Interviewer: The target is a STAS domain-containing protein.

Its sequence is: MVLVFDRLGENGVGSKETISGLFIKGFQESAIMQLERLAPGHFSLNGIVNFDNAVEVESEGRKLLEKDISPDGVLKVSLGNLLKGDSSTLSVCLSWIRLAQDKGGHLCLSDMPEELAALAKVCGIAPILQENSCS

The starting minibinder is: SRARELLRRIRRRAGIIEEDFEPQLRFLRFLVRAGKEEFARFFLRALFGGSISEEEIEELIRLLRED

Predicted starting complex, target first:
């Protein structure tokens, strides 16, 4: 994610809605939300999550998930479109599980890659993730 | 060790069962020794939430450096 930000900030002083559109098309992809809302209460965690972006991924996903949390409701997050993950991905998932619990709801995970499930054992959180599996 | 005792105390307060203690301690020690202390903080906050204070997070990290 080497972002070459050219002189857009200086040139983009209010006169360039096209630049805003181009930023959304060209550079927003490097800053896009990894968590995608597919339907009410249904989400997909996409792409690559690692130590470099995990804090941002958690923060942006939190804002999105909070809109759908309700007492006694269940949010579903699919990991089937996750291209790469590491132990930072697990911490993001834990944080979202706790977020839902703190608001009286539940969050479950589906389609967890085998490699990530093995990492959960190494990190000492496999039972927590199993208890919060959708399947 | 003092890190072990502190982690055990926090886990009991949070209601976490003993079977995951050694993996969690080992993972936290790894993170601190690998220079990933910010991620160790992130992990502790995610795992324990309000059951761990910021002061306890810093103390646990300090003790893990000493281990």
């Amino acid at each position: 994610m080497v972002l070459v930000f050219d002189r857009l900030g200086e040139n983009g002083v209010g006169s360039k809605e096209t630049i805003s559109g181009l930023f959304i098309k060209g550079f927003q992809e490097s800053a896009i939300m990894q968590l995608e809302r597919l339907a009410p209460g249904h989400f997909s965690l996409n792409g690559i999550v690692n130590f470099d972006n995990a804090v941002e991924v958690e923060s942006e996903g939190r804002k999105l998930l909070e809109k759908d949390i309700s007492p006694d409701g269940v949010l579903k997050v699919s990991l089937g479109n996750l291209l790469k993950g590491d132990s930072s991905t697990l911490s993001v998932c834990l944080s979202w599980i706790r977020l839902a619990q703190d608001k009286g709801g539940h969050l479950c995970l589906s389609d967890m890659p085998e490699e990530l499930a093995a990492l959960a054992k190494v990190c000492g959180i496999a039972p927590i993730l199993q208890e919060n599996s959708c399947s | 060790s003092r890190a072990r005792e502190l982690l055990r105390r926090i886990r009991r307060r949070a209601g976490i069962i003993e079977e995951d203690f050694e993996p969690q301690l080992r993972f936290l020690r790894f993170l601190v020794r690998a220079g990933k202390e910010e991620f160790a903080r992130f992990f502790l906050r995610a795992l324990f939430g309000g059951s761990i204070s910021e002061e306890e997070i810093e103390e646990l990290i300090r003790l893990l450096r000493e281990d």

Designer: All structures and binding effects discussed here are predictions, and none is a measurement.

Interviewer: What does F39Q do in the binder's third helix?

Designer: Predicted affinity rises sharply. Phe39 lies against target Phe51, Ser87, Ser88 and Ser91, while Gln39 keeps only Phe51. Binder Phe42 gains target Ser88, and binder Glu38 replaces Lys36 against target Phe51. Removing a bulky ring from beside the serines may let its neighbours settle better. This mutant becomes the working design.

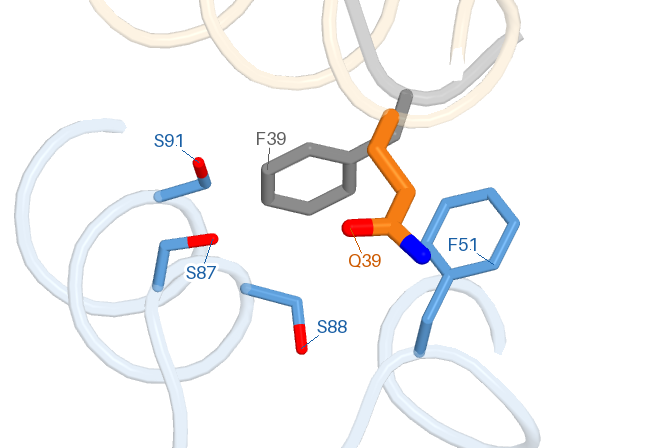
F39Q beside target Phe51, Ser87, Ser88 and Ser91, with the old side chain gray, the new one orange and target residues blue. Here and below, any dashes link polar atoms that lie close in one sampled model; the text follows the consensus of the predictions, so the two can differ.

Interviewer: How does R11Y+D20Q+Q39E compare with that?

Designer: Predicted binding is much weaker. The binder sits differently, with Glu39 leaving target Phe51 for Leu94, a hydrogen bond to Ser95 and a salt bridge to Arg98. Binder position 20 loosens its hold on target Gly124 and loses Pro127, while position 11 has no steady contact either way. A new salt bridge does not guarantee a better interface.

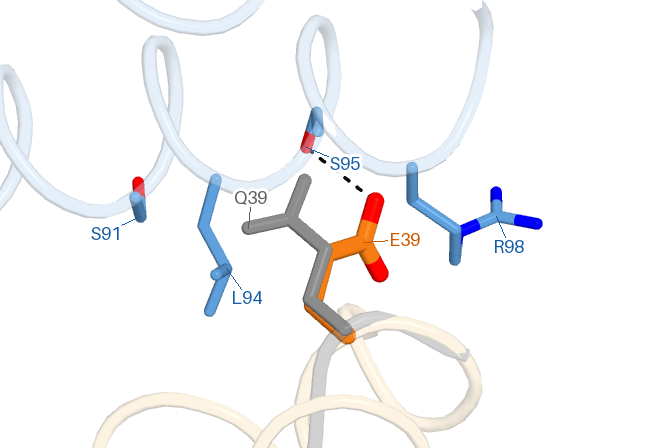
Q39E near target Leu94, Ser95 and Arg98, with the old binder laid onto the new pose.

Interviewer: And E19M+D20L+Q39M?

Designer: It is predicted to be very harmful. Met39 still meets target Phe51, Leu20 keeps Pro127 but loses Gly124, and Met19 finds no lasting partner. Binder Phe42 also loses target Ser88, and binder Phe43 loses target Cys123. Those losses may matter, but no swap can be blamed individually.

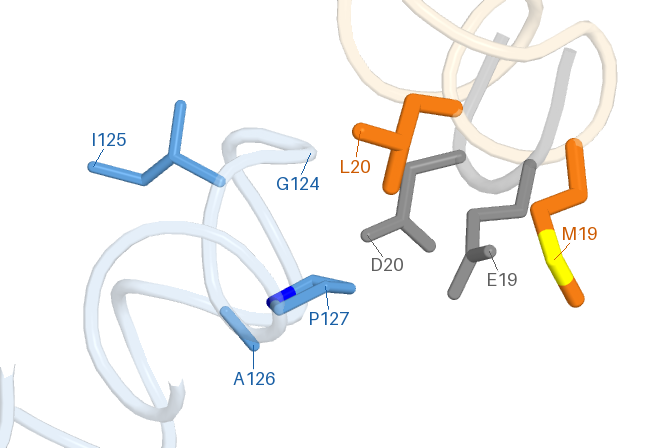
D20L and E19M near target Gly124, Ile125, Ala126 and Pro127.

Interviewer: What about F42I alone, in the third helix?

Designer: Predicted affinity falls steeply. Phe42 spans target Phe51, Ala54, Val55, Ser88, Ser91 and Val92, and with isoleucine the binder cannot be placed reliably. Being hydrophobic seems insufficient here, probably because a short, branched side chain cannot cover the same surface as a flat ring.

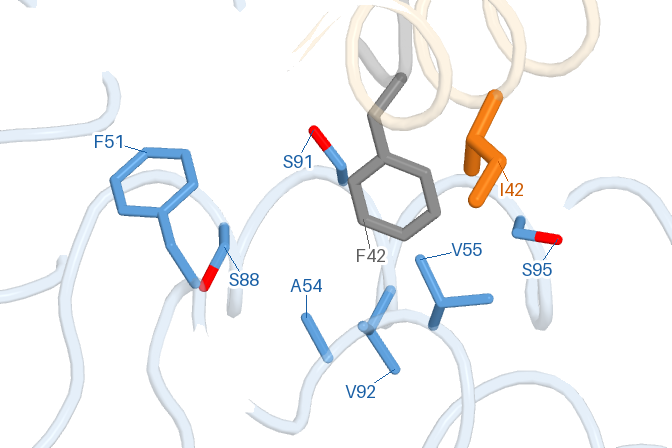
F42I among target Phe51, Ala54, Val55, Ser88, Ser91 and Val92.

Interviewer: How does Q24T fare in the second helix?

Designer: It is predicted to be harmless, with no real gain. Gln24 rests on target Gly124 and hydrogen-bonds to its backbone, whereas Thr24 bonds to the backbone of Cys123. Binder Asp20 loses target Gly124 and Pro127. Either polar side chain seems able to serve this stretch of backbone, and the working design keeps Gln24.

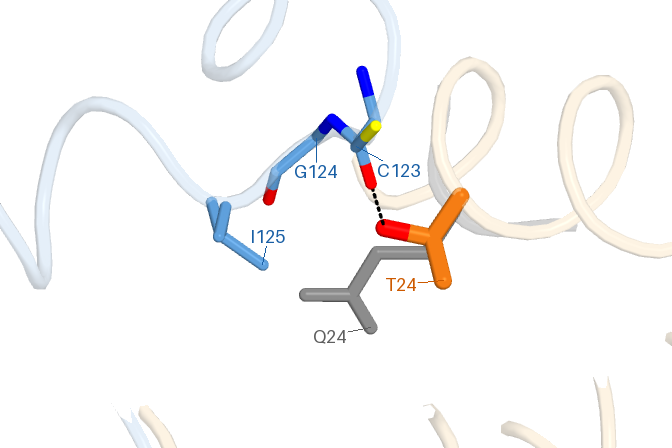
Q24T beside target Cys123, Gly124 and Ile125.

Interviewer: What does D20Q do by itself?

Designer: Predicted affinity holds about level. Gln20, in the loop before the second helix, touches target Gly124 and Pro127 just as aspartate does, so the negative charge appears unnecessary. The swap is not carried forward.

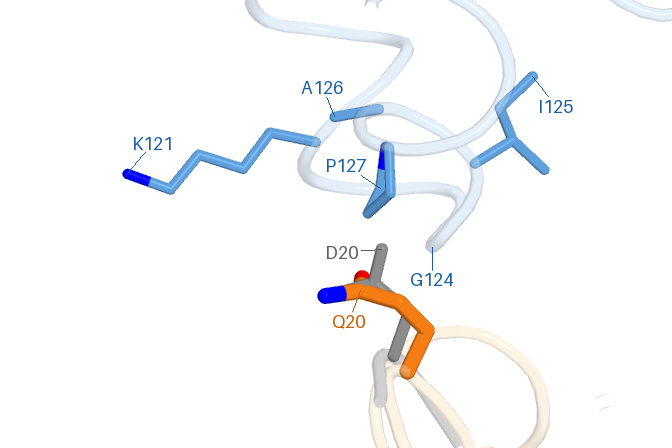
D20Q near target Lys121, Gly124 and Pro127.

Interviewer: And L47D, in the third helix?

Designer: Predicted binding is far weaker. Leu47 leans on target Leu94 while its backbone hydrogen-bonds to target Arg98, but the mutant has no dependable bound position. Aspartate has the same backbone, so the likely problem is a charge where a hydrophobic side chain used to fit.

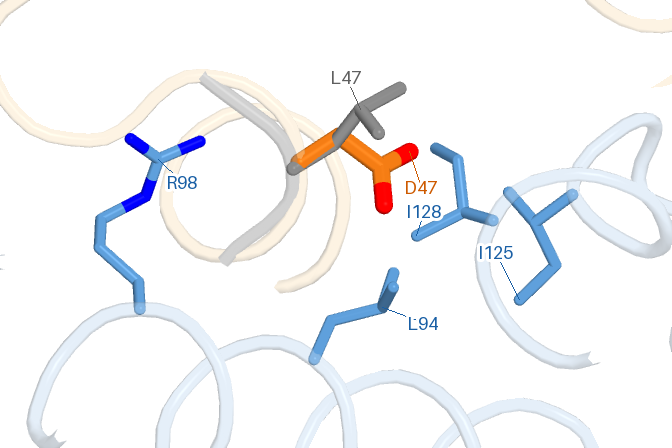
L47D laid onto the earlier design's pose, near target Leu94, Arg98, Ile125 and Ile128.

Interviewer: What happens with E38K+F42V+F43Y?

Designer: The combination is predicted to be very harmful. In the working design, Glu38 meets target Phe51, Phe42 covers its broad patch, and Phe43 sits against target Cys123 and Ile125. The mutant's placement is too uncertain to describe contacts. Valine at 42 recalls the isoleucine result, though the reversed charge and added hydroxyl could also contribute.

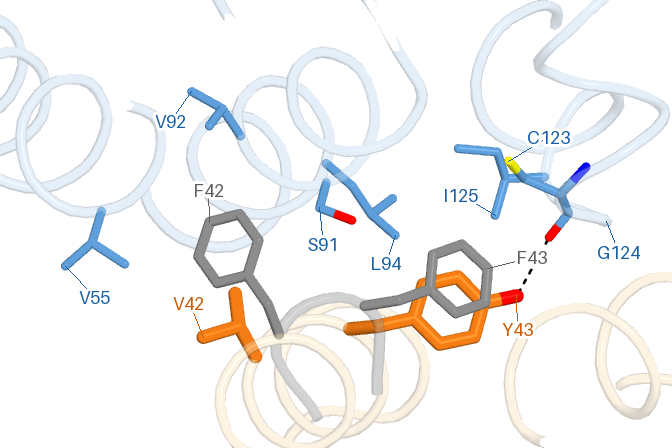
F42V and F43Y among target Val55, Ser91, Val92, Cys123 and Ile125.

Interviewer: How about F43W?

Designer: Predicted affinity falls a long way. Trp43 retains target Cys123 and Ile125, but its binder neighbour Phe42 loses target Val55 and Ser88. The larger ring may keep its own partners while disturbing the fit next door.

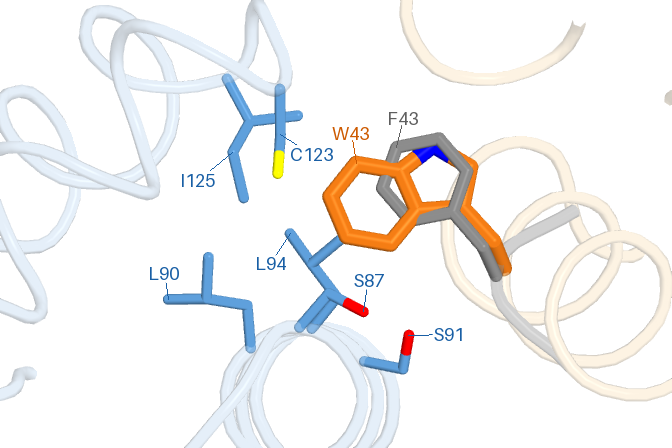
F43W near target Ser87, Leu90, Leu94, Cys123 and Ile125.

Interviewer: What comes of P23M+E38I+A46V?

Designer: Predicted binding is much weaker. Beforehand, Pro23 in the second helix skims target Lys121 through Gly124, Glu38 meets target Phe51, and Ala46 in the third helix nestles against target Ser91. Afterwards, no convincing complex emerges. Valine might crowd the space alanine occupies, but the three effects cannot be separated.

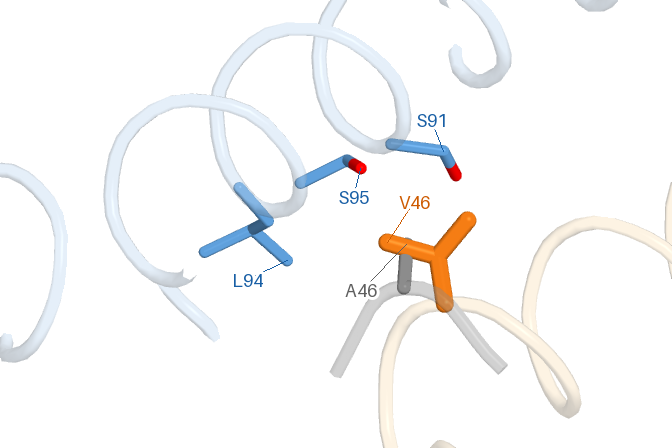
A46V facing target Ser91, Leu94 and Ser95.

Interviewer: And E19V+F30Y+L31M?

Designer: These swaps are predicted to be harmless. Loop position 19 and second-helix positions 30 and 31 make no sustained target contact before or after, which may explain their tolerance. Binder Leu47 picks up target Ile125 without evident benefit, so the working design stands.

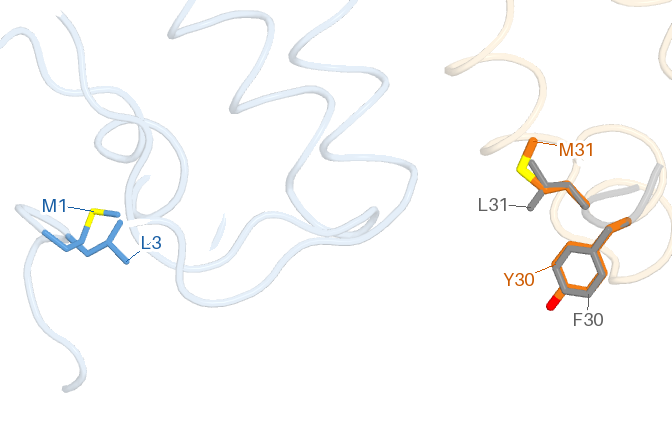
F30Y and L31M with target Met1 and Leu3.

Interviewer: Where does E19I+F43M+F48H land?

Designer: Predicted affinity is essentially unchanged. Met43 keeps target Cys123 but loses Ile125, Ile19 reaches target Ile128, and position 48 still only grazes target Arg98. Binder Gln24 loses its hydrogen bond to target Gly124, while the backbone of binder Asp20 gains one there. Gains may offset losses, and flexible, hydrophobic methionine is tolerated at 43 in this company. None of the swaps is kept.

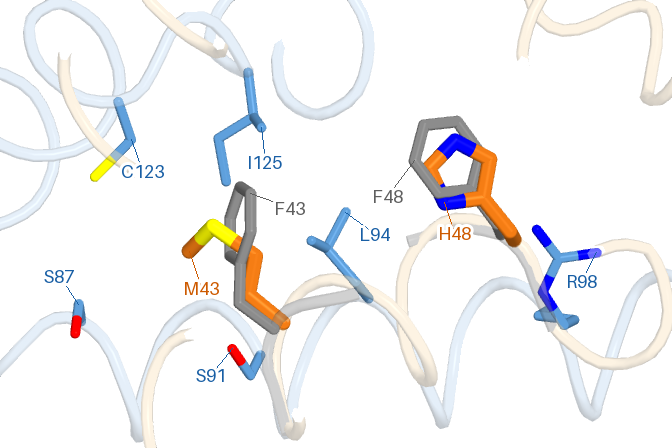
F43M and F48H near target Leu94, Arg98, Cys123 and Ile125.

Interviewer: What about L31F+F42Y+G49D?

Designer: Predicted affinity falls sharply. The binder shifts, Tyr42 holds none of phenylalanine's contacts, and position 31, formerly uninvolved, lands on target Ser91. Loop position 49 loses its faint touch on target Arg98. Tyrosine's hydroxyl may be hard to bury in the patch that binder Phe42 covers, although this mutant does not isolate it.

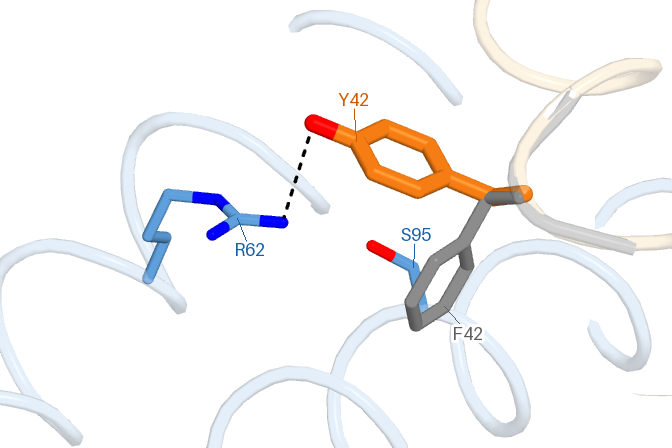
F42Y with target Arg62 and Ser95, the old binder laid onto the new pose.

Interviewer: How does I16F+I17P+E38G turn out?

Designer: It is predicted to be helpful. In the loop after the first helix, Phe16 reaches target Ile128, where isoleucine had no steady partner. Position 17 stays off the target, Gly38 only brushes target Phe51, and binder Asp20 loses target Gly124 and Pro127. The added hydrophobic contact is a plausible reason, and proline may stiffen the loop, but the credit belongs to the set. All three swaps enter the working design.

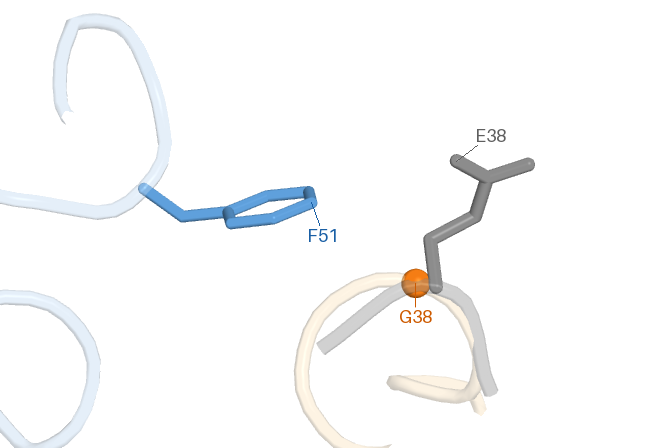
E38G beside target Phe51.

Interviewer: What does F43D do on that background?

Designer: Predicted binding is far weaker. Phe43 covers target Cys123 and Ile125, and with aspartate there is no trustworthy bound arrangement. A short, charged side chain probably suits that nonpolar surface poorly.

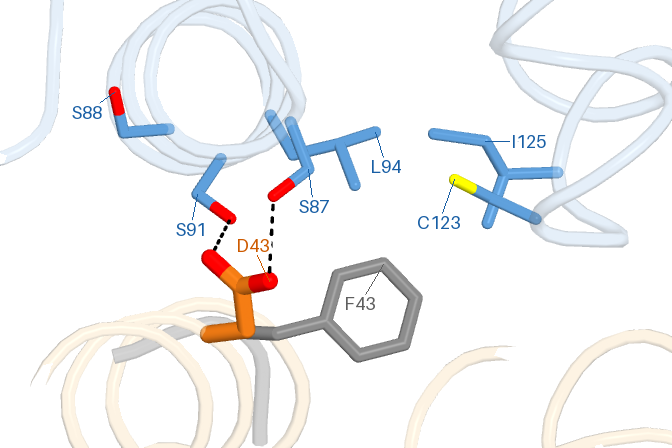
F43D near target Ser91, Leu94, Cys123 and Ile125.

Interviewer: And F16A+P23A+A46V?

Designer: This mutant is predicted to be very harmful. It removes the ring that meets target Ile128, replaces the proline near target Gly124 and enlarges the residue facing target Ser91, leaving the binder's position unresolved. Both mutants containing A46V fare badly, which casts suspicion on valine without proving it responsible.

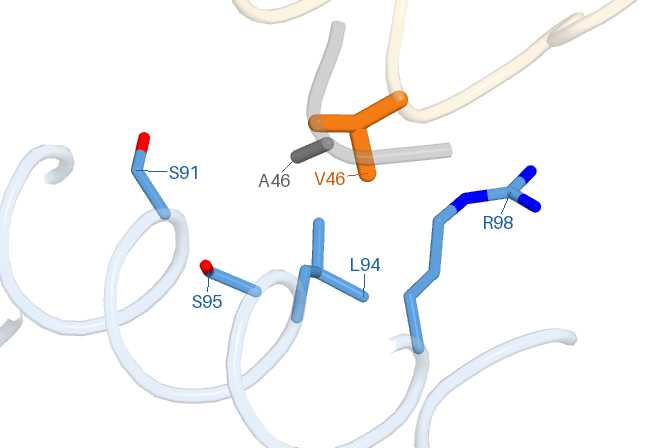
A46V near target Ser91, Leu94, Ser95 and Arg98.

Interviewer: What is the outcome of D20Q+F30S+Q39E?

Designer: Predicted affinity stays about the same. Gln20 restores contact with target Gly124 and Pro127, and Ser30 grazes target Met1. Glu39 remains on target Phe51, which binder Phe42 now touches too. D20Q and Q39E also appear in the earlier mutant with R11Y, so its large predicted loss may reflect that swap or the different background. The working design is unchanged.

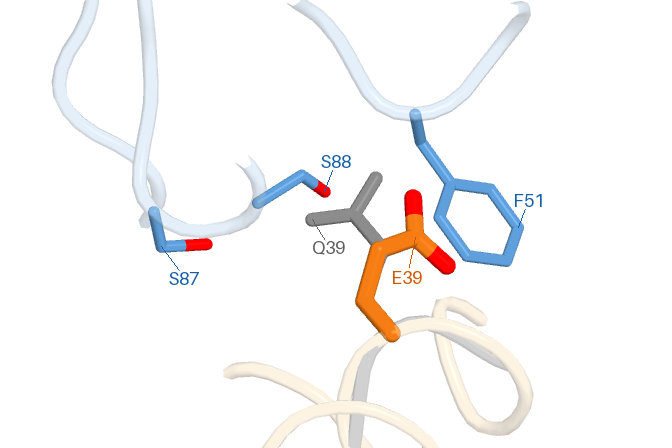
Q39E beside target Phe51, Ser87 and Ser88.

Interviewer: How about P23A+Q39N+A46R?

Designer: Predicted binding is weaker. The binder docks differently, with Ala23 on target Val122. Asn39 leaves target Phe51 to touch Leu94 and hydrogen-bond with Ser91, Ser95 and Arg98. Position 46 leaves target Ser91 for Ile128, a salt bridge to Glu131 and a hydrogen bond to Asn132. Arginine may be too long for alanine's place, though the cause is not isolated, and the new polar bonds apparently do not compensate.

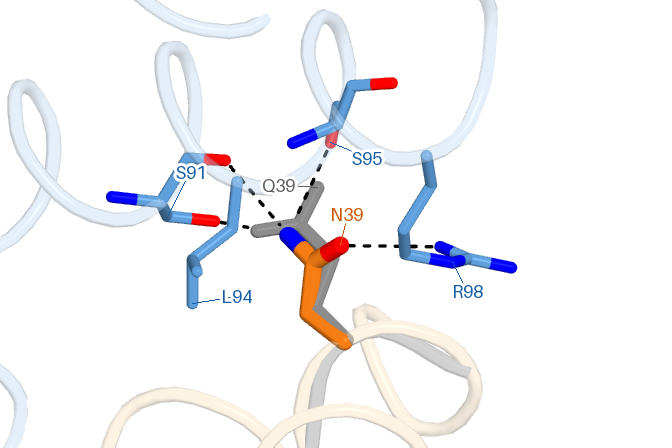
Q39N near target Ser91, Leu94, Ser95 and Arg98, with the old binder laid onto the new pose.

Interviewer: And F30S alone?

Designer: It is predicted to be harmless, and it is not kept. Neither phenylalanine nor serine has a steady target contact here, so the ring seems to add little to the interface.

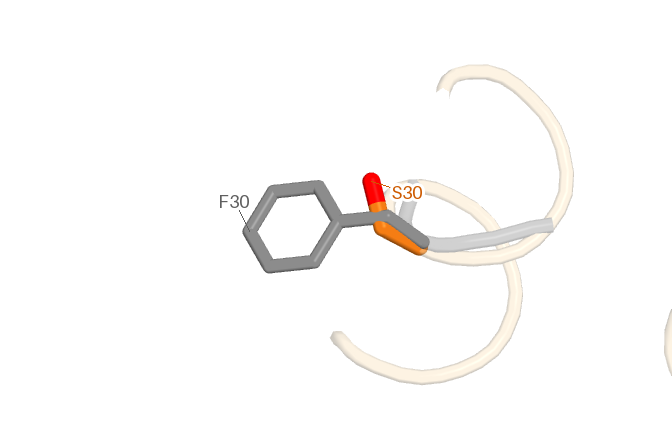
F30S, with no target residue close enough to be drawn.

Interviewer: Which design is best overall?

Designer: The working design, carrying I16F+I17P+E38G+F39Q. Its predicted binding is much stronger than the starting design's, and its interface is modelled with confidence.

Its sequence is: SRARELLRRIRRRAGFPEEDFEPQLRFLRFLVRAGKEGQARFFLRALFGGSISEEEIEELIRLLRED

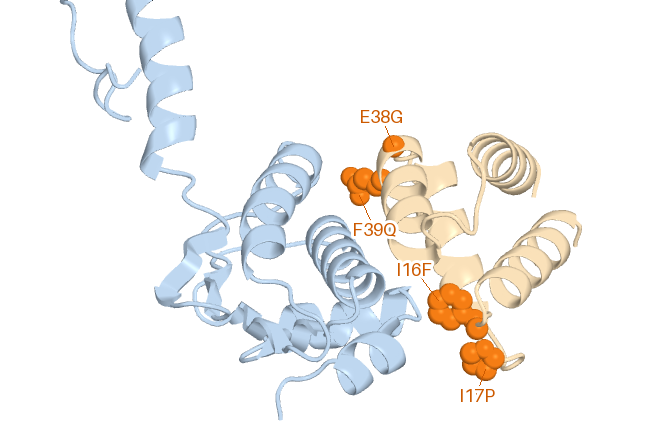
The whole final complex, with the target pale blue, the binder pale orange and the side chains that differ from the start as orange spheres.

Interviewer: What does this target want from a binder?

Designer: The predictions favor a closely fitted hydrophobic face on the binder's third helix. Phe42 covers target Ala54, Val55, Ser88, Ser91 and Val92, and Phe43 covers target Cys123 and Ile125, with methionine tolerated at 43 in one combination. Small Ala46 fits against target Ser91, while Leu47 meets target Leu94 and offers its backbone to Arg98.

Around that core, they favor glutamine over phenylalanine at binder position 39, beside target Phe51, and a hydrogen-bonding side chain at 24 for the target backbone around Gly124. Binder Phe27, never varied, rests on target Ser87 and Cys123. Binder Phe16 adds target Ile128, with a predicted benefit seen only alongside Pro17 and Gly38. Binder positions 20 and 30 look more forgiving.

The predictions argue against aspartate at 43 or 47, tryptophan at 43 and isoleucine at 42. Other replacements at 42 and larger residues at 46 also look risky, though that evidence comes only from combined swaps. Preserving the core's fit is favored over gaining salt bridges or hydrogen bonds in a different pose.